Our target is a bacterial DUF4926 domain-containing protein: MIRELELVVLTQDVPEHGLKAGDLGTVVLIHEAGTGYEVEFATLSGETLAVLTLPADSLRPAATREIAHVREVA

Our starting binder is this nanobody, numbered sequentially along its chain: QVQLVESGGGLVRTGGSLRLSCAASGSTSSNLYFKWYRQAPGLQREWIATIISNDQIYYASSVEGRFTGSRENEETVYLYLNNLEPEDTAVYYCEVLVLRERRSYWGQGTQVTVSS

Folding the sequences together gives this model.
Amino acid sequence: MIRELELVVLTQDVPEHGLKAGDLGTVVLIHEAGTGYEVEFATLSGETLAVLTLPADSLRPAATREIAHVREVA
Amino acid sequence: QVQLVESGGGLVRTGGSLRLSCAASGSTSSNLYFKWYRQAPGLQREWIATIISNDQIYYASSVEGRFTGSRENEETVYLYLNNLEPEDTAVYYCEVLVLRERRSYWGQGTQVTVSS
Repeated sequence: MIRELELVVLTQDVPEHGLKAGDLGTVVLIHEAGTGYEVEFATLSGETLAVLTLPADSLRPAATREIAHVREVA
Repeated sequence: QVQLVESGGGLVRTGGSLRLSCAASGSTSSNLYFKWYRQAPGLQREWIATIISNDQIYYASSVEGRFTGSRENEETVYLYLNNLEPEDTAVYYCEVLVLRERRSYWGQGTQVTVSS
């Protein structure tokens, strides 16, 4: 179960916001008993790119042994 | 680091209205997200609203249509409580999520008492 303030990984692109599968976000709100989430995506400098309502099947928890990779946004 | 102050609680008659305020201070982050909860005696704390922006506010079904959130600025939010009933009697708490820290901070709570 994904929890509030947890790191999550996009499993699908969100092209309307310039986001791609593999991008990390932080959970702000859990919708409808975990059927969806409100997720903030921000640059490493702290600039918020978007806060989005996303279905649960478009996200997964970041795993404990994962290393983040970086991607420059346009 | 971050300090929260809730205010605006009080005693009000059934059908009355109140405005609660929550103000955060001490944050260097611009990405603060606010949540309102309440806790009646003997019950578990209940989430009631999440305020991201004036265009992105989410409510628990128990208060939707009666309670309205708003955001004045980066550090201050309100909760308007309308058509209050005795069942709304509770201590109302504000929580701020500080996403840069991946943690939250809580206020002391403000008492709302609705008399019949």

The structures and binding effects we discuss all come from computational prediction, and none is measured.

## Candidate 1: R100→N

We begin in the binder's CDR3 with R100→N, replacing an arginine that forms a salt bridge with target E40. In terms of predicted binding, this is neither a gain nor a loss, so the starting design remains our best so far, the incumbent. Asparagine finds no lasting partner, which suggests that the bridge contributes little.

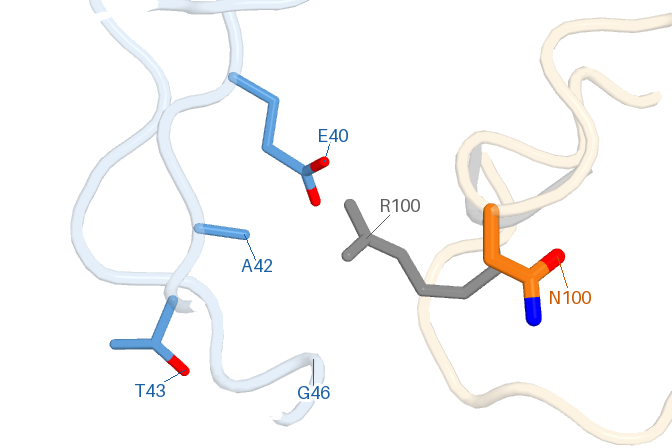
R100→N near target E40 and G46, with the old side chain in gray, the new one in orange and target residues in blue. Dashes in these pictures mark polar contacts in a single prediction; a bond that most other predictions lack is treated as absent in the text.

## Candidate 2: L97→W

Also in CDR3, L97→W enlarges a leucine that rests against target E4, L5 and V28. Carrying it, the binder is predicted to be severely impaired relative to the incumbent. No reliable bound arrangement emerges, so we can only suspect that tryptophan is too bulky for the space.

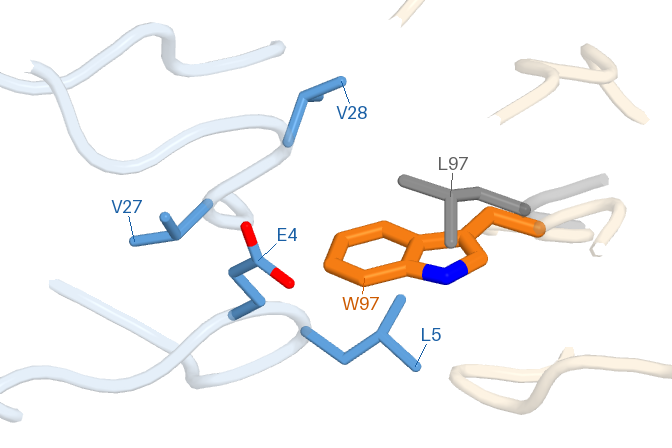
L97→W with target E4, L5, V27 and V28.

## Candidate 3: R100→Q

R100→Q puts glutamine in place of the arginine paired with target E40. The computed association is on par with the incumbent's. Glutamine only grazes target S45 and G46, so again the positive charge seems dispensable.

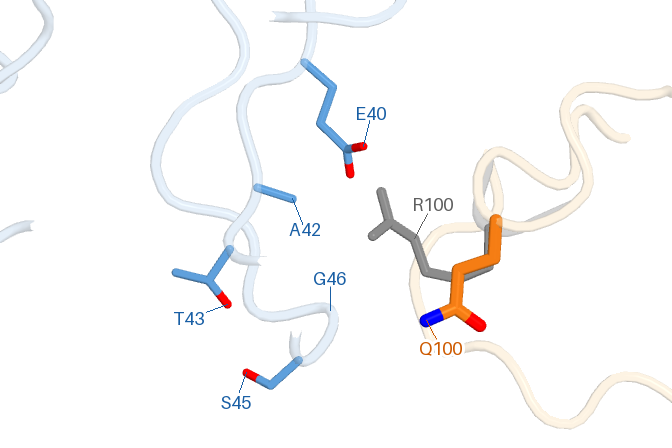
R100→Q near target E40, S45 and G46.

## Candidate 4: R100→S

With R100→S, that same partner of target E40 becomes a small serine. This form is predicted to grip the target about as tightly as the incumbent, which stays. Serine makes no persistent contact. Perhaps water competes so well for the arginine's salt bridge that losing it costs little.

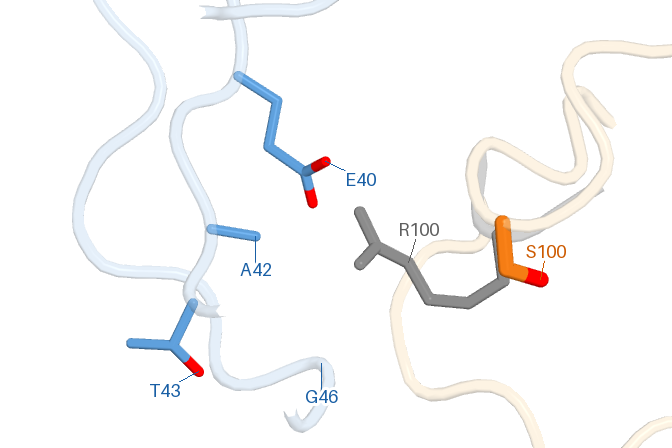
R100→S near target E40, A42 and G46.

## Candidate 5: Q56→K

Now to CDR2 and Q56→K. The glutamine hydrogen-bonds to target E38 and to the backbone of target V51. In terms of modelled binding, the replacement is an improvement, and this candidate becomes the incumbent.

Lysine keeps the backbone bond and forms a salt bridge with E38, although binder I52 loses touch with that glutamate. The gain probably comes from giving an acidic residue an oppositely charged partner.

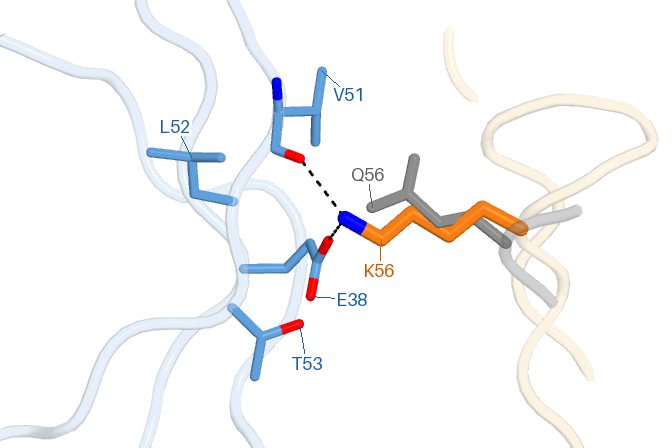
Q56→K with target E38, V51 and T53.

## Candidate 6: Y33→N

In CDR1, Y33→N replaces a tyrosine that lies against target V28, E40 and V51 and hydrogen-bonds to E40. Carrying it, the binder is expected to bind less well than the incumbent.

Asparagine retains the hydrogen bond and the V28 contact but gives up the remaining packing. The bonds from binder N31 to target E40 and from binder K56 to the target V51 backbone also disappear. The ring apparently offers support that a small amide cannot.

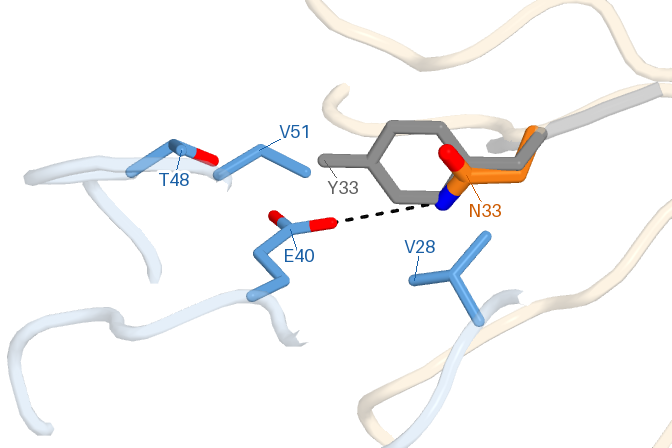
Y33→N with target V28, E40 and V51.

## Candidate 7: Y58→S

Y58→S shrinks a CDR2 tyrosine that leans on target L29, H31 and E38 and hydrogen-bonds to E38 and T53. The predicted association is disfavored relative to the incumbent.

Serine scarcely reaches L29 and H31. Binder I52 and K56 settle against target E38, but binder Y33 and I52 lose target V51. The rearrangement seemingly cannot make up for the missing ring and its far-reaching hydroxyl.

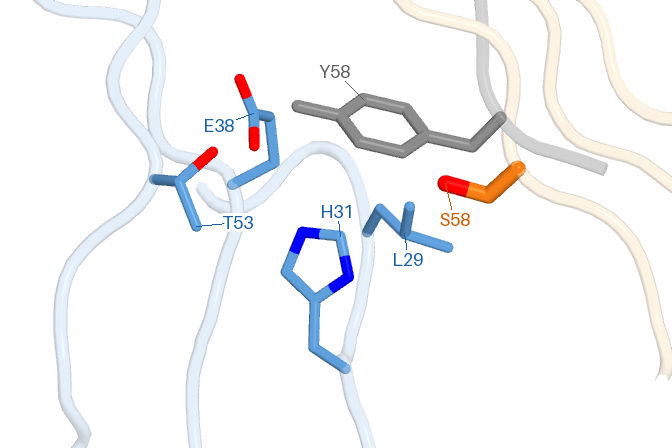
Y58→S with target L29, H31, E38 and T53.

## Candidate 8: K35→I

Next, K35→I removes a CDR1 lysine that lies alongside target E4 and forms a salt bridge with it. The isoleucine form is computed to hold the target about as tightly, and the incumbent stays.

Isoleucine merely brushes E4, while binder K56 and R100 pick up contacts with target E38 and G46, respectively. Either the bridge is worth little or these adjustments offset its loss.

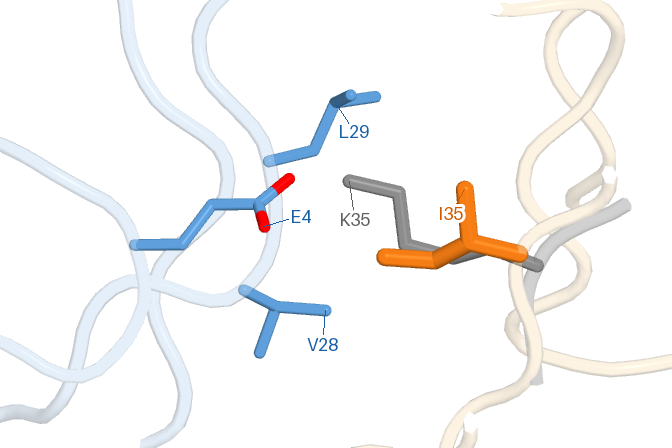
K35→I near target E4, V28 and L29.

## Candidate 9: L97→V

L97→V shortens the CDR3 leucine, which in this incumbent touches target L5 and V28. For predicted binding, it is a large step backward.

Valine reaches only L5, and binder Y33 loses its hold on target E40 and V51, although binder K56 gains some packing. Since both side chains are hydrophobic, the likely difference is leucine's length and shape.

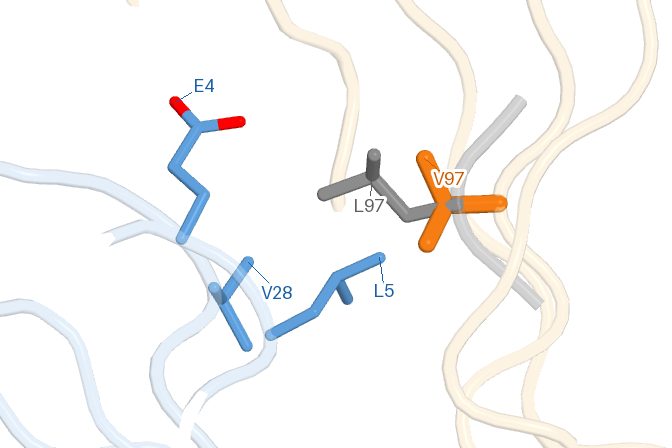
L97→V with target E4, L5 and V28.

## Candidate 10: L99→M

Further along CDR3, L99→M changes a leucine nestled against target L5, T26, V28 and E40. Carrying methionine, the binder is improved in computed binding, so the new incumbent has both K56 and M99.

Methionine keeps these neighbors except L5, and binder I52 regains target E38. The contacts alone don't explain the gain, though a flexible, unbranched chain may fit these strands more comfortably.

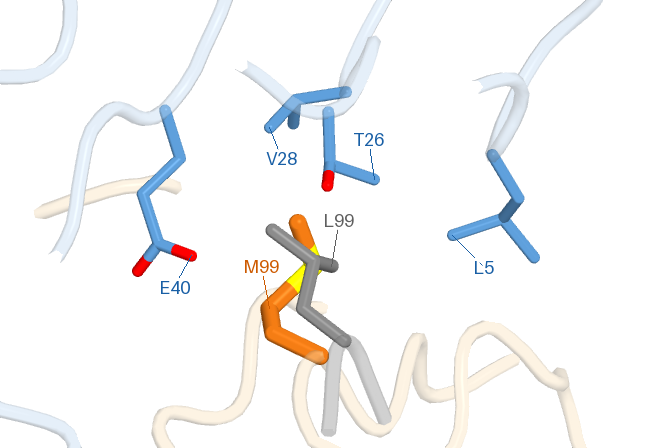
L99→M with target L5, T26, V28 and E40.

## Candidate 11: L97→V

With M99 in place, L97→V comes up again, and the leucine now touches target E4, L5 and V28. The modelled association is strongly disfavored relative to the incumbent.

Valine again keeps only L5. Binder K35 gains a bond to the target V28 backbone but loses packing against E4, and binder K56 loses its backbone bond. Seeing this penalty in both backgrounds strengthens the inference that valine is too short.

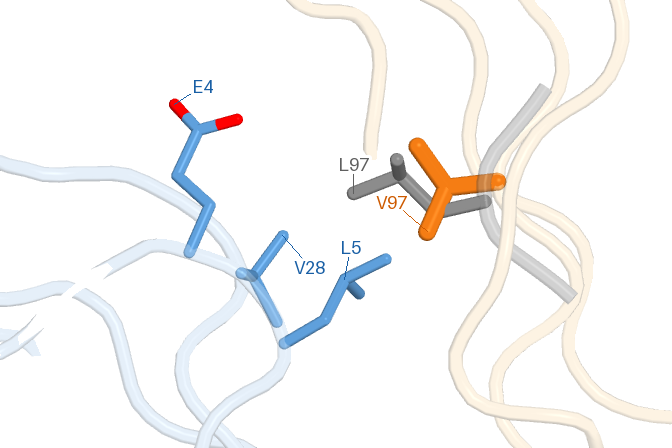
L97→V in the M99 background, with target E4, L5 and V28.

## Candidate 12: Y58→R

Y58→R puts a positive charge where the tyrosine meets target L29, H31, E38 and T53. The arginine form is predicted to grip the target less tightly than the incumbent.

Arginine still touches L29 and H31, bonds to T53 and even forms a salt bridge with E38, but no longer lies snugly against it. Taken with the serine result, this suggests that tyrosine's rigid ring matters more here than added charge.

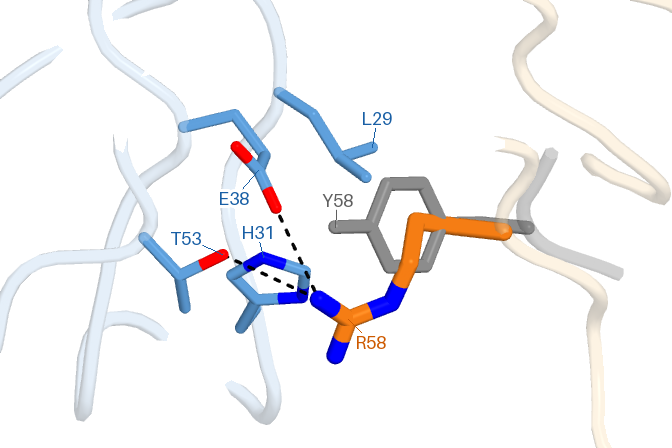
Y58→R with target L29, H31, E38 and T53.

## Candidate 13: N31→R

Back in CDR1, N31→R replaces an asparagine that hydrogen-bonds to target E40 and T48. In terms of expected binding, this is an improvement, and R31 joins K56 and M99 in the incumbent.

Arginine trades those bonds for a salt bridge with E40 and contact with G46 in a target loop. Binder K35 also bonds to the target V28 backbone, and binder M99 reaches target L5. Charge pairing is the likely benefit, perhaps helped by these adjustments.

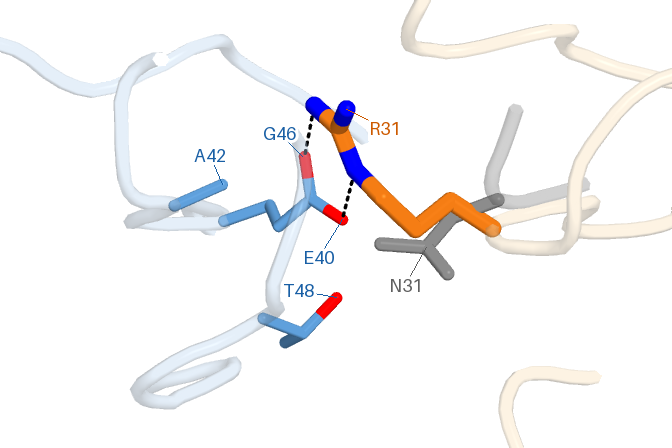
N31→R with target E40, G46 and T48.

## Candidate 14: L97→D

L97→D introduces an acid where leucine meets target E4, L5 and V28. Carrying it, the binder is greatly impaired in predicted binding compared with the incumbent.

Aspartate keeps L5, loses V28 and sits near the negative charge of E4. Binder R31 loses target E40 and G46, while binder K56 and R100 find new hydrogen bonds. Repulsion and lost hydrophobic contact plausibly outweigh those additions.

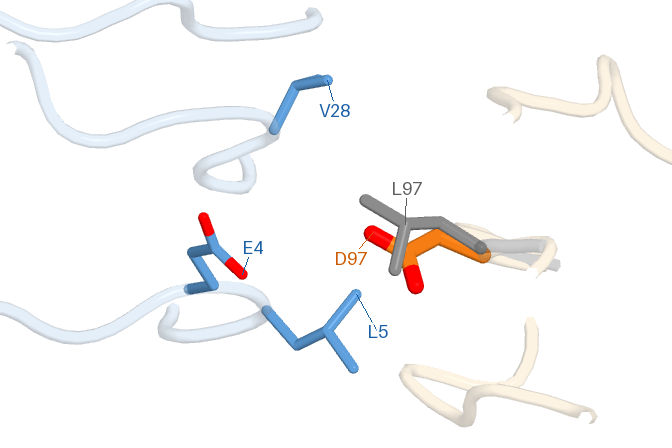
L97→D with target E4, L5 and V28.

## Candidate 15: Y33→L

Y33→L exchanges the tyrosine that now rests on target V28 and E40 and hydrogen-bonds to the latter. The computed association is heavily disfavored relative to the incumbent.

Leucine touches only V28, and binder M99 loses target L5. Recall that asparagine keeps the hydrogen bond and still falls short. The position appears to need both the broad ring and its polar tip.

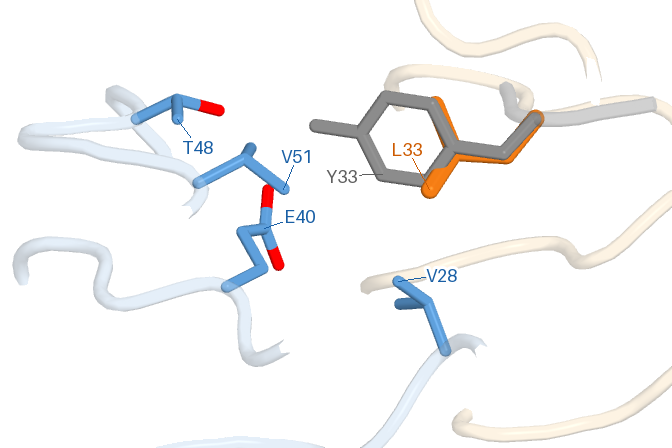
Y33→L with target V28, E40 and V51.

## Candidate 16: E95→N

E95→N neutralizes a CDR3 glutamate lying close to the similarly charged target E4. This form is expected to grip the target about as tightly, so the incumbent stands. Asparagine makes no stable contact, and the repulsion it removes is presumably weak, perhaps softened by binder K35.

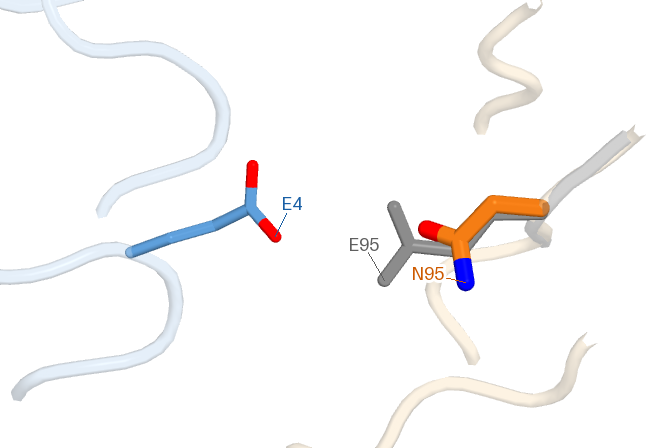
E95→N near target E4.

## Candidate 17: M99→H

M99→H places a polar ring where methionine spans target L5, T26, V28 and E40. For modelled binding, it is a long step backward from the incumbent.

Histidine touches and hydrogen-bonds to T26 and E40 but abandons L5 and V28. Binder R31 loses its salt bridge and its contact with target G46, and binder K35 its backbone bond. The new polar bonds seem a poor exchange for these interactions.

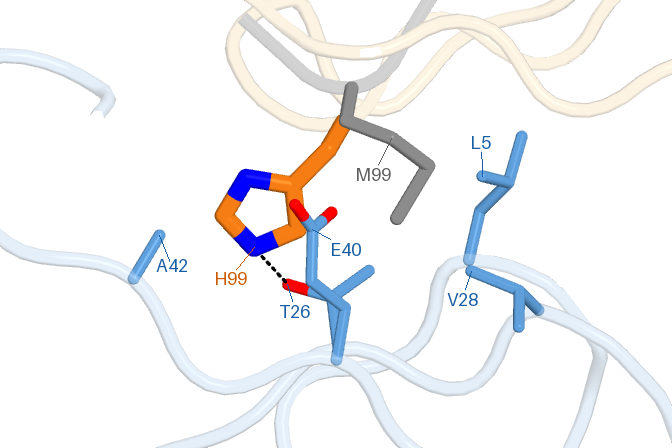
M99→H with target L5, T26, V28 and E40.

## What the target wants

The best design overall carries N31→R, Q56→K and L99→M. Its interface is modelled with confidence, and it is predicted to bind far better than the start.

Here is its sequence: QVQLVESGGGLVRTGGSLRLSCAASGSTSSRLYFKWYRQAPGLQREWIATIISNDKIYYASSVEGRFTGSRENEETVYLYLNNLEPEDTAVYYCEVLVMRERRSYWGQGTQVTVSS

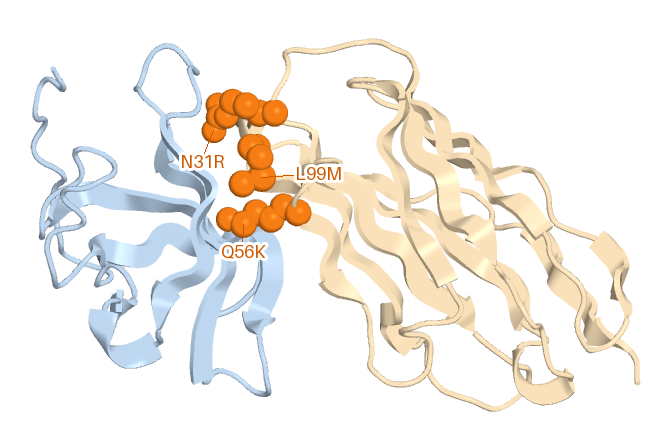
The final complex, with the target in pale blue, the binder in pale orange and the side chains from N31→R, Q56→K and L99→M as orange spheres.

So what do we take away? The predictions favor well-fitted hydrophobic side chains over target L5 and V28: leucine at binder position 97 and methionine at 99. They favor tyrosines at binder positions 33 and 58, which combine broad packing with hydrogen bonds, and positive charges at 31 and 56, where arginine meets target E40 and lysine meets target E38. Binder W47, T50, I52 and R102 also touch the target, but remain untested.

A salt bridge is no guarantee of predicted gain, since the charges at binder positions 35 and 100 can each go with little effect, as can the acid at 95. The predictions advise against shortening, enlarging or acidifying binder L97, putting histidine at 99, and giving up either tyrosine, even for a new salt bridge.